# Tuning a minibinder against thioredoxin domain-containing protein 9

The target, vertebrate thioredoxin domain-containing protein 9: MEADASVDMFSKVLENQLLQTTKLVEEHLDSEIQKLDQMDEDELERLKEKRLEALRKAQQQKQEWLSKGHGEYREIPSERDFFQEVKESKKVVCHFYRDSAFRCKILDRHLAILSKKHLETKFLKLNVEKAPFLCERLRIKVIPTLALVKDGKTQDYVVGFTDLGNTDDFTTESLEWRLGCSDILNYR

The starting binder, with 86 residues and four helices: SREFEMMLAVLKHLALVVAELREIKRRRGSLTMEDLARVFVKYFSEEEFDELAKTLVRNHLPGMSREEGREFLSIIFRIREAIRRR

Predicted starting complex, target first:
């Protein structure tokens, strides 16, 4: 696909998104008007209780993530473990790596940092020499590759450094942003 | 709400971007990556663009082929880097 075709596709996507966003704003305004018709003082107390419950649930969620091994960047020993790992967690990043590839060590550094910041996401690495079947099934040809798995389905891949400016010098924040674009972690 | 205010800001600036890109294409017959970057830098803050990018990926990436999706993400990344370098 040539650059001009991709730019034209992107501009059409922007036009479509403008229409969608306009509709969402209209729907939100209509909803706000309906809420104003029925507002009373008991509503404030209910909103406060709702916020407190949300905070309790967030803390409970954090503890669940920690119990599932989130918060660390770890190697899984075989491709068989991959399937169990993606079943247990809603958001998983798996680094398909090879010991001989220096770029994999660059990714390791960034992923270790992000794993501590983003408890909502499970960060794994898997040596491709121990995963020939999985690599074939997922069509992993370029090393490094990050597989982005959401709700048990491989949704996206970060293949080499193409999405990161084709440089070894990308920042942890640039990787964080790219992963957030795929909704595999909560960016900001 | 702060989320609604962000949505309004993104809506306003997206409309300006779309309008300017349409005029460039009408006048010159095609758009370039440089045109995209320049127009977005003009209207979007980094925070506004990050919100738009998240929405674009969520709403549009699942319907694309792998190659189309790769190009799409590449374009988004390049615009973001142009905004950051401003």
């Amino acid at each position: 696909m040539e650059a001009d075709a991709s730019v034209d596709m992107f501009s059409k996507v922007l036009e479509n998104q403008l229409l969608q966003t306009t509709k969402l704003v209209e729907e939100h305004l209509d909803s706000e008007i309906q809420k104003l018709d029925q507002m009373d003082e008991d509503e404030l107390e209910r909103l406060k209780e709702k916020r407190l419950e949300a905070l309790r649930k967030a803390q409970q969620q954090k503890q669940e993530w920690l119990s599932k091994g989130h918060g660390e960047y770890r190697e899984i020993p075989s491709e068989r473990d991959f399937f169990q790992e993606v079943k247990e967690s809603k958001k998983v990043v798996c680094h398909f790596y090879r010991d001989s590839a220096f770029r994999c060590k660059i990714l390791d550094r960034h992923l270790a940092i992000l794993s501590k910041k983003h408890l909502e996401t499970k960060f794994l690495k898997l040596n491709v020499e121990k995963a020939p079947f999985l690599c074939e099934r997922l069509r992993i040809k370029v090393i490094p590759t990050l597989a982005l798995v959401k709700d048990g389905k491989t949704q996206d891949y970060v293949v080499g450094f193409t999405d990161l400016g084709n440089t070894d010098d990308f920042t942890t924040e640039s990787l964080e942003w790219r992963l957030g674009c795929s909704d595999i972690l909560n960016y900001r | 709400s702060r989320e609604f205010e962000m949505m309004l800001a993104v809506l306003k600036h997206l409309a300006l971007v779309v309008a300017e890109l349409r005029e460039i294409k009408r006048r010159r017959g095609s758009l370039t990556m440089e045109d995209l970057a320049r127009v977005f830098v003009k209207y979007f803050s980094e925070e506004e663009f990050d919100e738009l990018a998240k929405t674009l990926v969520r709403n549009h990436l699942p319907g694309m082929s792998r190659e189309e999706g790769r190009e799409f993400l590449s374009i988004i990344f390049r615009i973001r880097e142009a905004i950051r370098r401003r």

The site combines the target's helical stretch from D4 to L29 with a patch of strand, loop and helix between D156 and R188. All structures and outcomes here are computed predictions, not measurements. Each candidate is made from, and compared with, the current lead, initially the starting binder.

## 1. A53S/F72L/I76M

Binder A53 grazes target W177, binder F72 rests against target M9, F10 and V13, and binder I76 meets target F10 and W177. After A53S/F72L/I76M, does predicted binding go down?

No, it goes up, and all three mutations are kept. S53 sits more firmly against target W177, L72 retains only target F10, and M76 keeps both partners. The fit may be better, but no single mutation can take the credit.

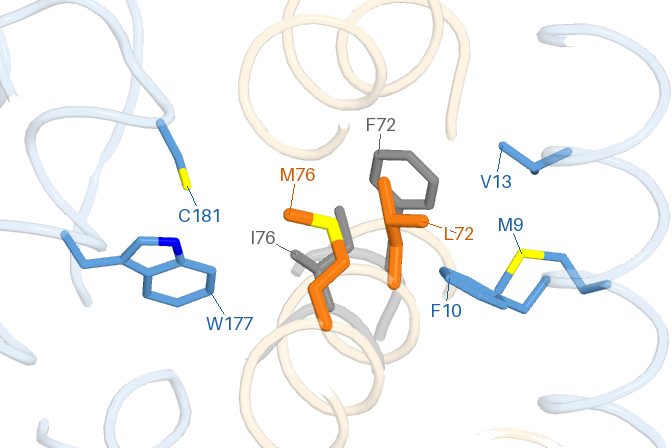
F72L and I76M near target M9, F10, V13 and W177, with old side chains gray, new ones orange and target residues blue. Here and below, any dashes link polar atoms that lie close in one sampled model; some don't hold up in repeat predictions, and the text doesn't count them.

## 2. T32W

T32, in a binder loop, only brushes target V7. Is the T32W candidate a stronger or weaker binder than the current lead?

Neither: it is predicted to be about on par, and is set aside. Tryptophan also just brushes V7, so its bulk seems to go unused.

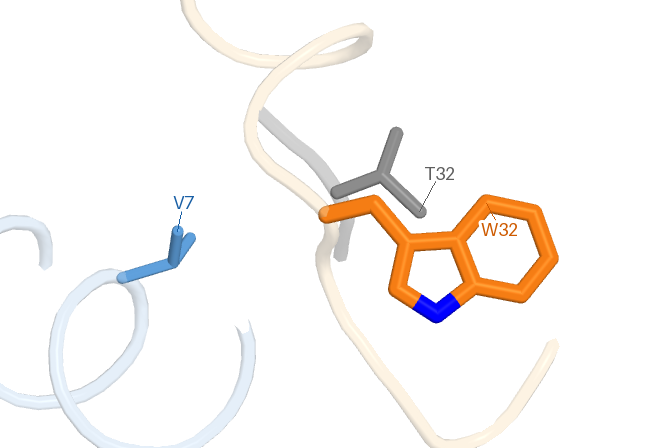
T32W beside target V7.

## 3. L73F

L73, on binder helix 4, lies against target D163 and R178. True or false: with L73F, the binder no longer binds as well?

False; predicted binding improves, and L73F is kept. Phenylalanine has the same partners, and its flat ring may cover them more fully. Binder R66 also regains a contact with target Y157.

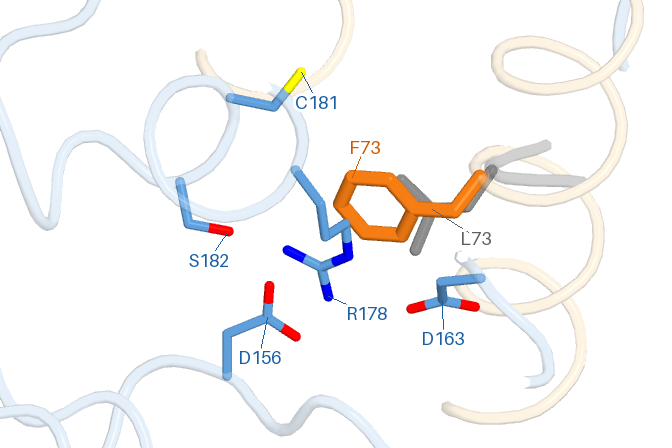
L73F near target D163, R178 and C181.

## 4. R22D/N59D/F77M

Binder R22 forms a salt bridge with target E15, binder N59 hydrogen-bonds to target Q17 and Q20, and binder F77 covers target L164, G165 and W177. Does R22D/N59D/F77M help or hurt?

It hurts predicted binding and is dropped. D22 puts a negative charge near target E15, D59 loses target Q20, and M77 loses target W177. Any of these could contribute.

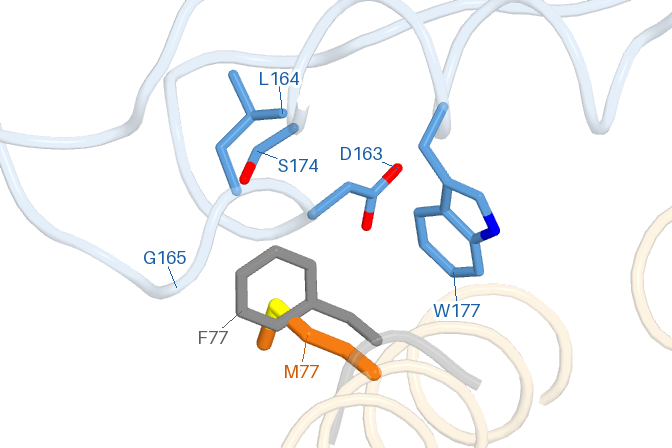
F77M near target L164, G165 and W177.

## 5. S30G

Binder loop residue S30 lightly touches target D4. After S30G, does binding fall?

No, it stays about level in the prediction, and the current lead stands. Glycine makes no lasting contact, suggesting that the touch on D4 matters little.

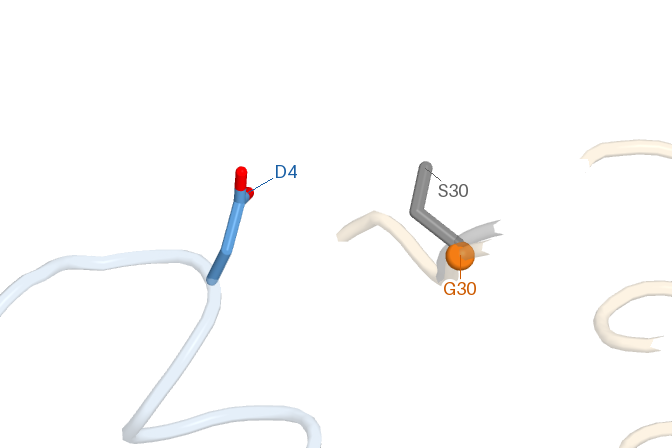
S30G beside target D4.

## 6. F73R

Binder F73 rests on target D163 and R178. Is the F73R candidate stronger or weaker?

It is predicted to be far weaker, so F73 stays. Arginine keeps both contacts and adds a salt bridge to target D156 and a hydrogen bond to target S182. However, its charge sits near target R178, and repulsion or the cost of shedding water may outweigh those gains.

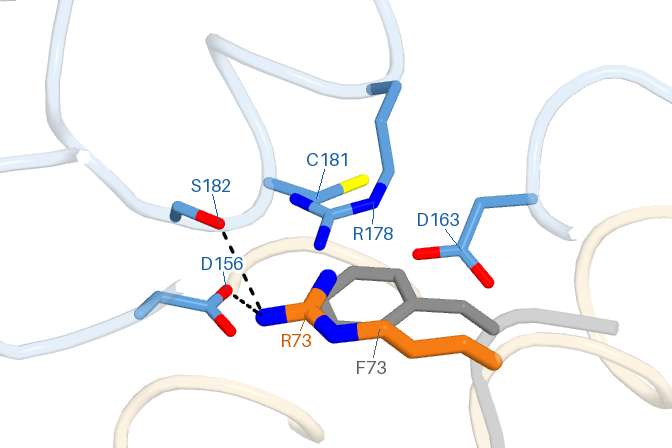
F73R among target D156, D163, R178 and S182.

## 7. R22N

R22, on binder helix 1, pairs with target E15. True or false: R22N weakens binding?

False; modelled binding is about the same, and the mutation is not adopted. Asparagine hydrogen-bonds to E15, while binder K25 loses its salt bridge to target D8. Neither salt bridge appears essential.

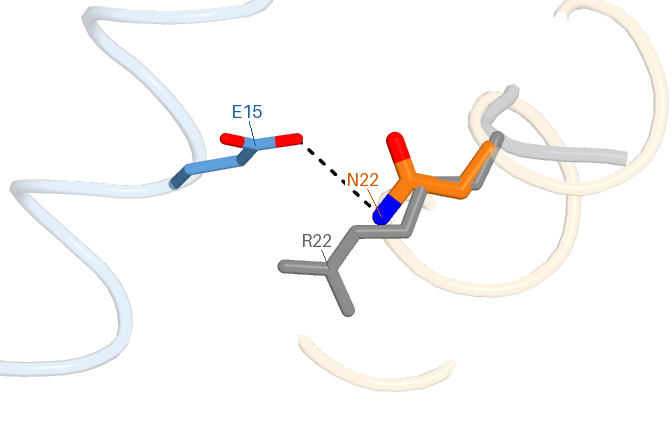
R22N beside target E15.

## 8. E71D/S74R/R84K

On binder helix 4, E71 hydrogen-bonds to target S6, S74 has no stable partner, and R84 forms a salt bridge with target E173. Does E71D/S74R/R84K help or hurt?

It helps predicted binding, and all three carry forward. R74 now supplies the hydrogen bond to target S6, D71 still touches that serine, and K84 keeps the salt bridge. The new arrangement around S6 may be responsible, though the mutations are not tried separately.

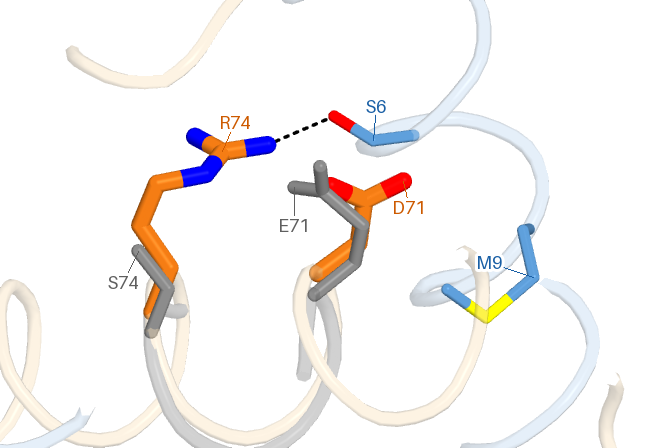
E71D and S74R near target S6 and M9.

## 9. M76E

Binder M76 nestles against target F10 and W177. Does M76E bring binding down?

Yes, predicted binding falls sharply, and M76 stays. Glutamate reaches both rings, but burying a carboxylate among them probably costs much more than burying nonpolar methionine.

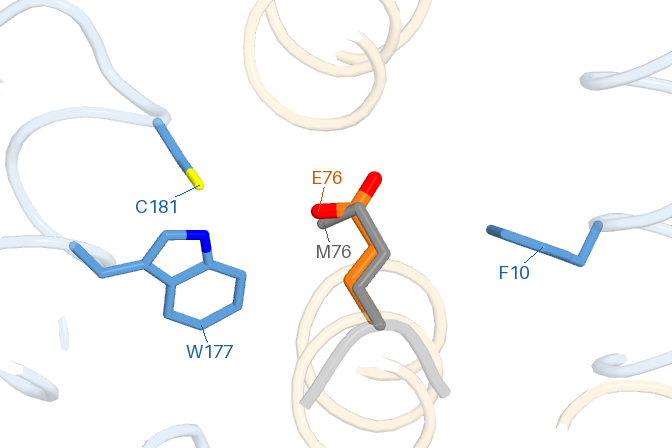
M76E near target F10 and W177.

## 10. K54E

K54, on binder helix 3, skims target G180 and C181. Does K54E make a stronger or weaker binder?

A much weaker one, by prediction, so it is discarded. Glutamate lands near target D183, and binder D50 loses its salt bridge to target R188. Charge repulsion likely unsettles this region, even though the lysine makes little contact.

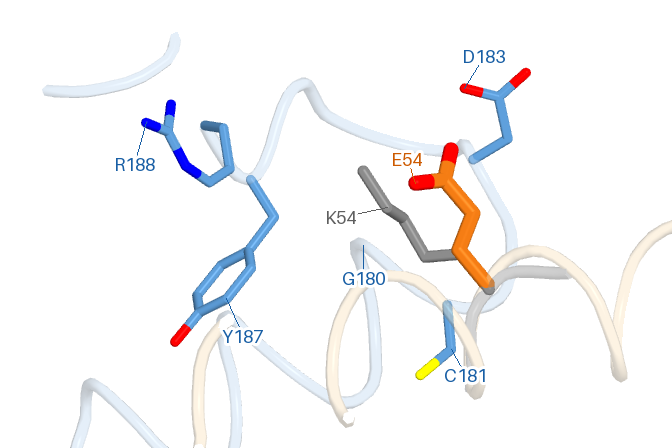
K54E near target G180, C181, D183 and R188.

## 11. L14K

Binder L14 lies against the target's own L14, Q17 and L18. True or false: with L14K, the binder holds less well?

False; it is expected to hold about as well, and the current lead is unchanged. Lysine keeps both target leucines and hydrogen-bonds to target Q17 and T21, while packing shifts elsewhere. Its hydrocarbon stem plausibly stands in for leucine as its charged tip finds polar partners.

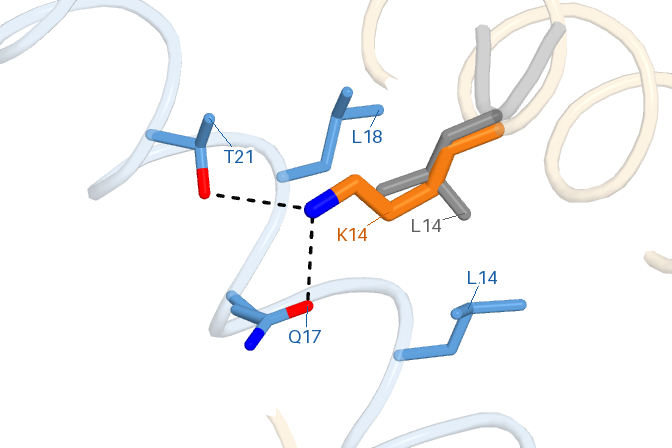
Binder L14K among target L14, Q17, L18 and T21.

## 12. F77Y

F77, on binder helix 4, contacts target L164, G165 and W177. Does F77Y help or hurt?

Neither, as computed, so F77 remains. Tyrosine meets the same residues, and its hydroxyl seems to add nothing.

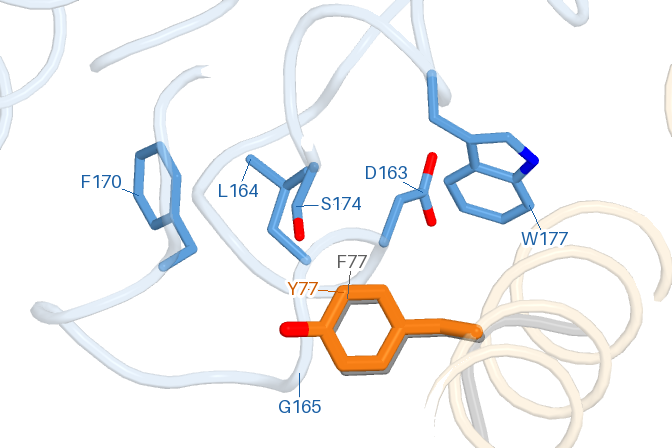
F77Y near target L164, G165 and W177.

## 13. F77W

F77W puts a larger ring where binder F77 meets target L164, G165 and W177. Does binding drop?

No, predicted binding holds about level, and F77 again stays. Tryptophan keeps those contacts and adds target S174, while binder D50 loses its salt bridge to target R188. There appears to be room for the ring, but no net reward.

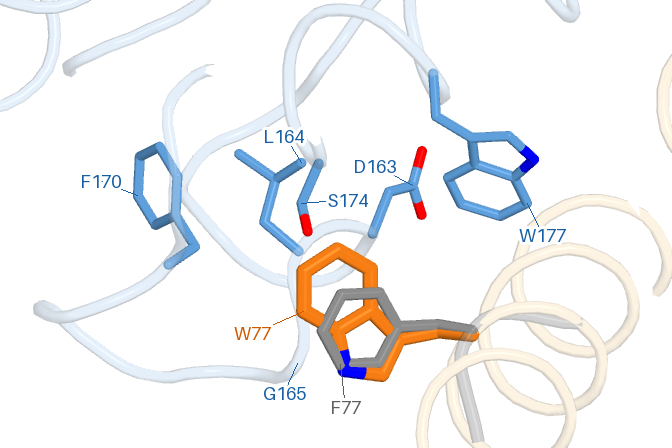
F77W near target L164, G165, S174 and W177.

## 14. E46L/S53V/F77Q

Binder E46 sits near the like-charged target E173, binder S53 now only grazes target W177 and C181, and binder F77 covers target L164, G165 and W177. Is E46L/S53V/F77Q stronger or weaker than the current lead?

Far weaker in the prediction, and it is dropped. L46 has no lasting contact, and V53 presses against target W177 and C181. Q77 keeps target L164 and hydrogen-bonds to the backbone of target D163, but leaves G165 and W177. Losing the aromatic ring is a plausible cause, though the other mutations may share the blame.

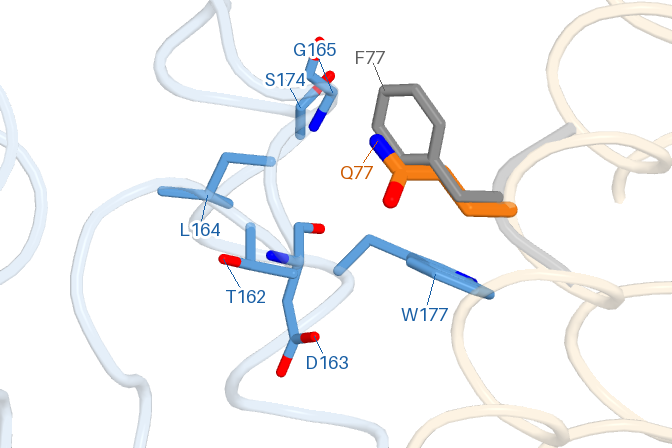
F77Q near target D163, L164, G165 and W177.

## 15. L61Y

L61, on binder helix 3, scarcely reaches target D156. True or false: L61Y leaves the binder worse off?

False; it is predicted to bind better and becomes the current lead. Tyrosine lies against D156 and hydrogen-bonds to it, and binder F73 gains contact with target C181. The longer, hydroxyl-tipped side chain probably turns a marginal contact into a useful one.

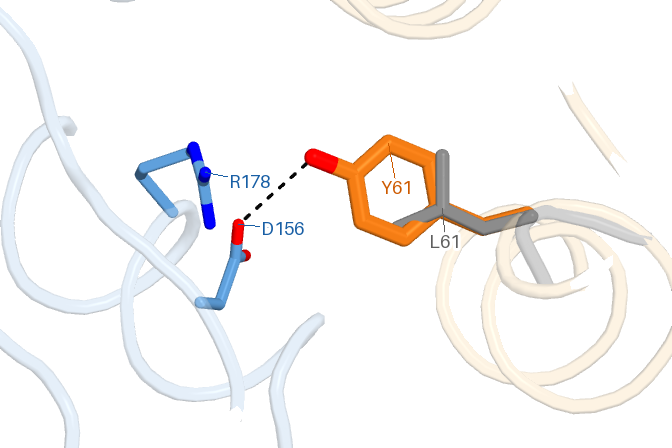
L61Y near target D156 and R178.

## 16. L14V/F40M/H60M

Binder L14 meets target L14, Q17 and L18, and binder F40 meets target F10 and L14. Binder H60 touches target V13 and hydrogen-bonds to target Q17. Does L14V/F40M/H60M help or hurt?

It hurts modelled binding and is not kept. V14 and M60 both lose target Q17, while M40 loses target F10 and only brushes target L14. Together these losses may loosen the grip on the target helix, despite new contacts elsewhere.

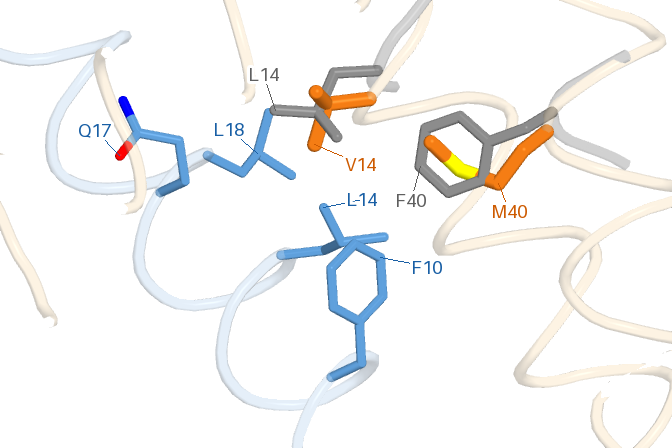
Binder L14V and F40M near target F10, L14, Q17 and L18.

## 17. F77R

Binder F77 still lies against target L164, G165 and W177. After F77R, does binding go down?

Yes, predicted binding declines, and F77 stays. Arginine keeps target G165 and W177 but loses L164, and binder S53 slips off W177. A charged side chain probably suits this nonpolar spot less well than an aromatic ring.

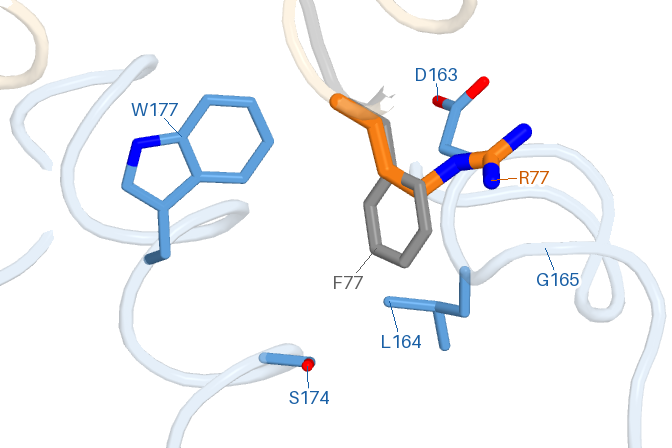
F77R near target L164, G165 and W177.

## Which design comes out best?

Candidate 15, carrying A53S/L61Y/E71D/F72L/L73F/S74R/I76M/R84K, is predicted to bind far better than the start, with a confidently modelled interface.

Its sequence: SREFEMMLAVLKHLALVVAELREIKRRRGSLTMEDLARVFVKYFSEEEFDELSKTLVRNHYPGMSREEGRDLFRIMFRIREAIKRR

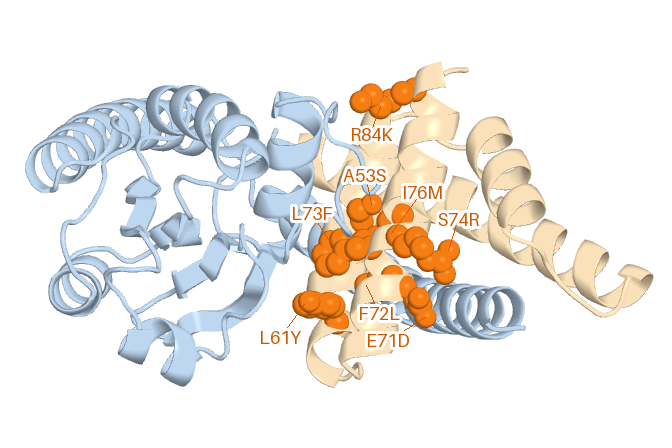
The final complex, with the target pale blue, the binder pale orange and side chains that differ from the start as orange spheres.

## What does this target want from a binder?

The predictions favor nonpolar cover for the target helix. Binder F4, M7, L8, L11, A15 and V18 line it from target L14 to L29, while binder L36, F40, L56, L72, I75 and I79 surround target F10. Most of these are never varied, so their roles rest on contacts alone. Binder N59 and H60 add hydrogen bonds to target Q17.

Around target W177 and R178, the predictions favor a nonpolar side chain at binder position 76, phenylalanine at 73 and an aromatic ring at 77. Tyrosine at binder 61 extends the interface to target D156. Binder positions 30 and 32 tolerate the changes tried, as do 14 with lysine and 22 with asparagine.

They argue against an acidic residue at binder 76 or 54 and arginine at 73 or 77. A new salt bridge or hydrogen bond may not repay burying a charge or placing it beside a like one.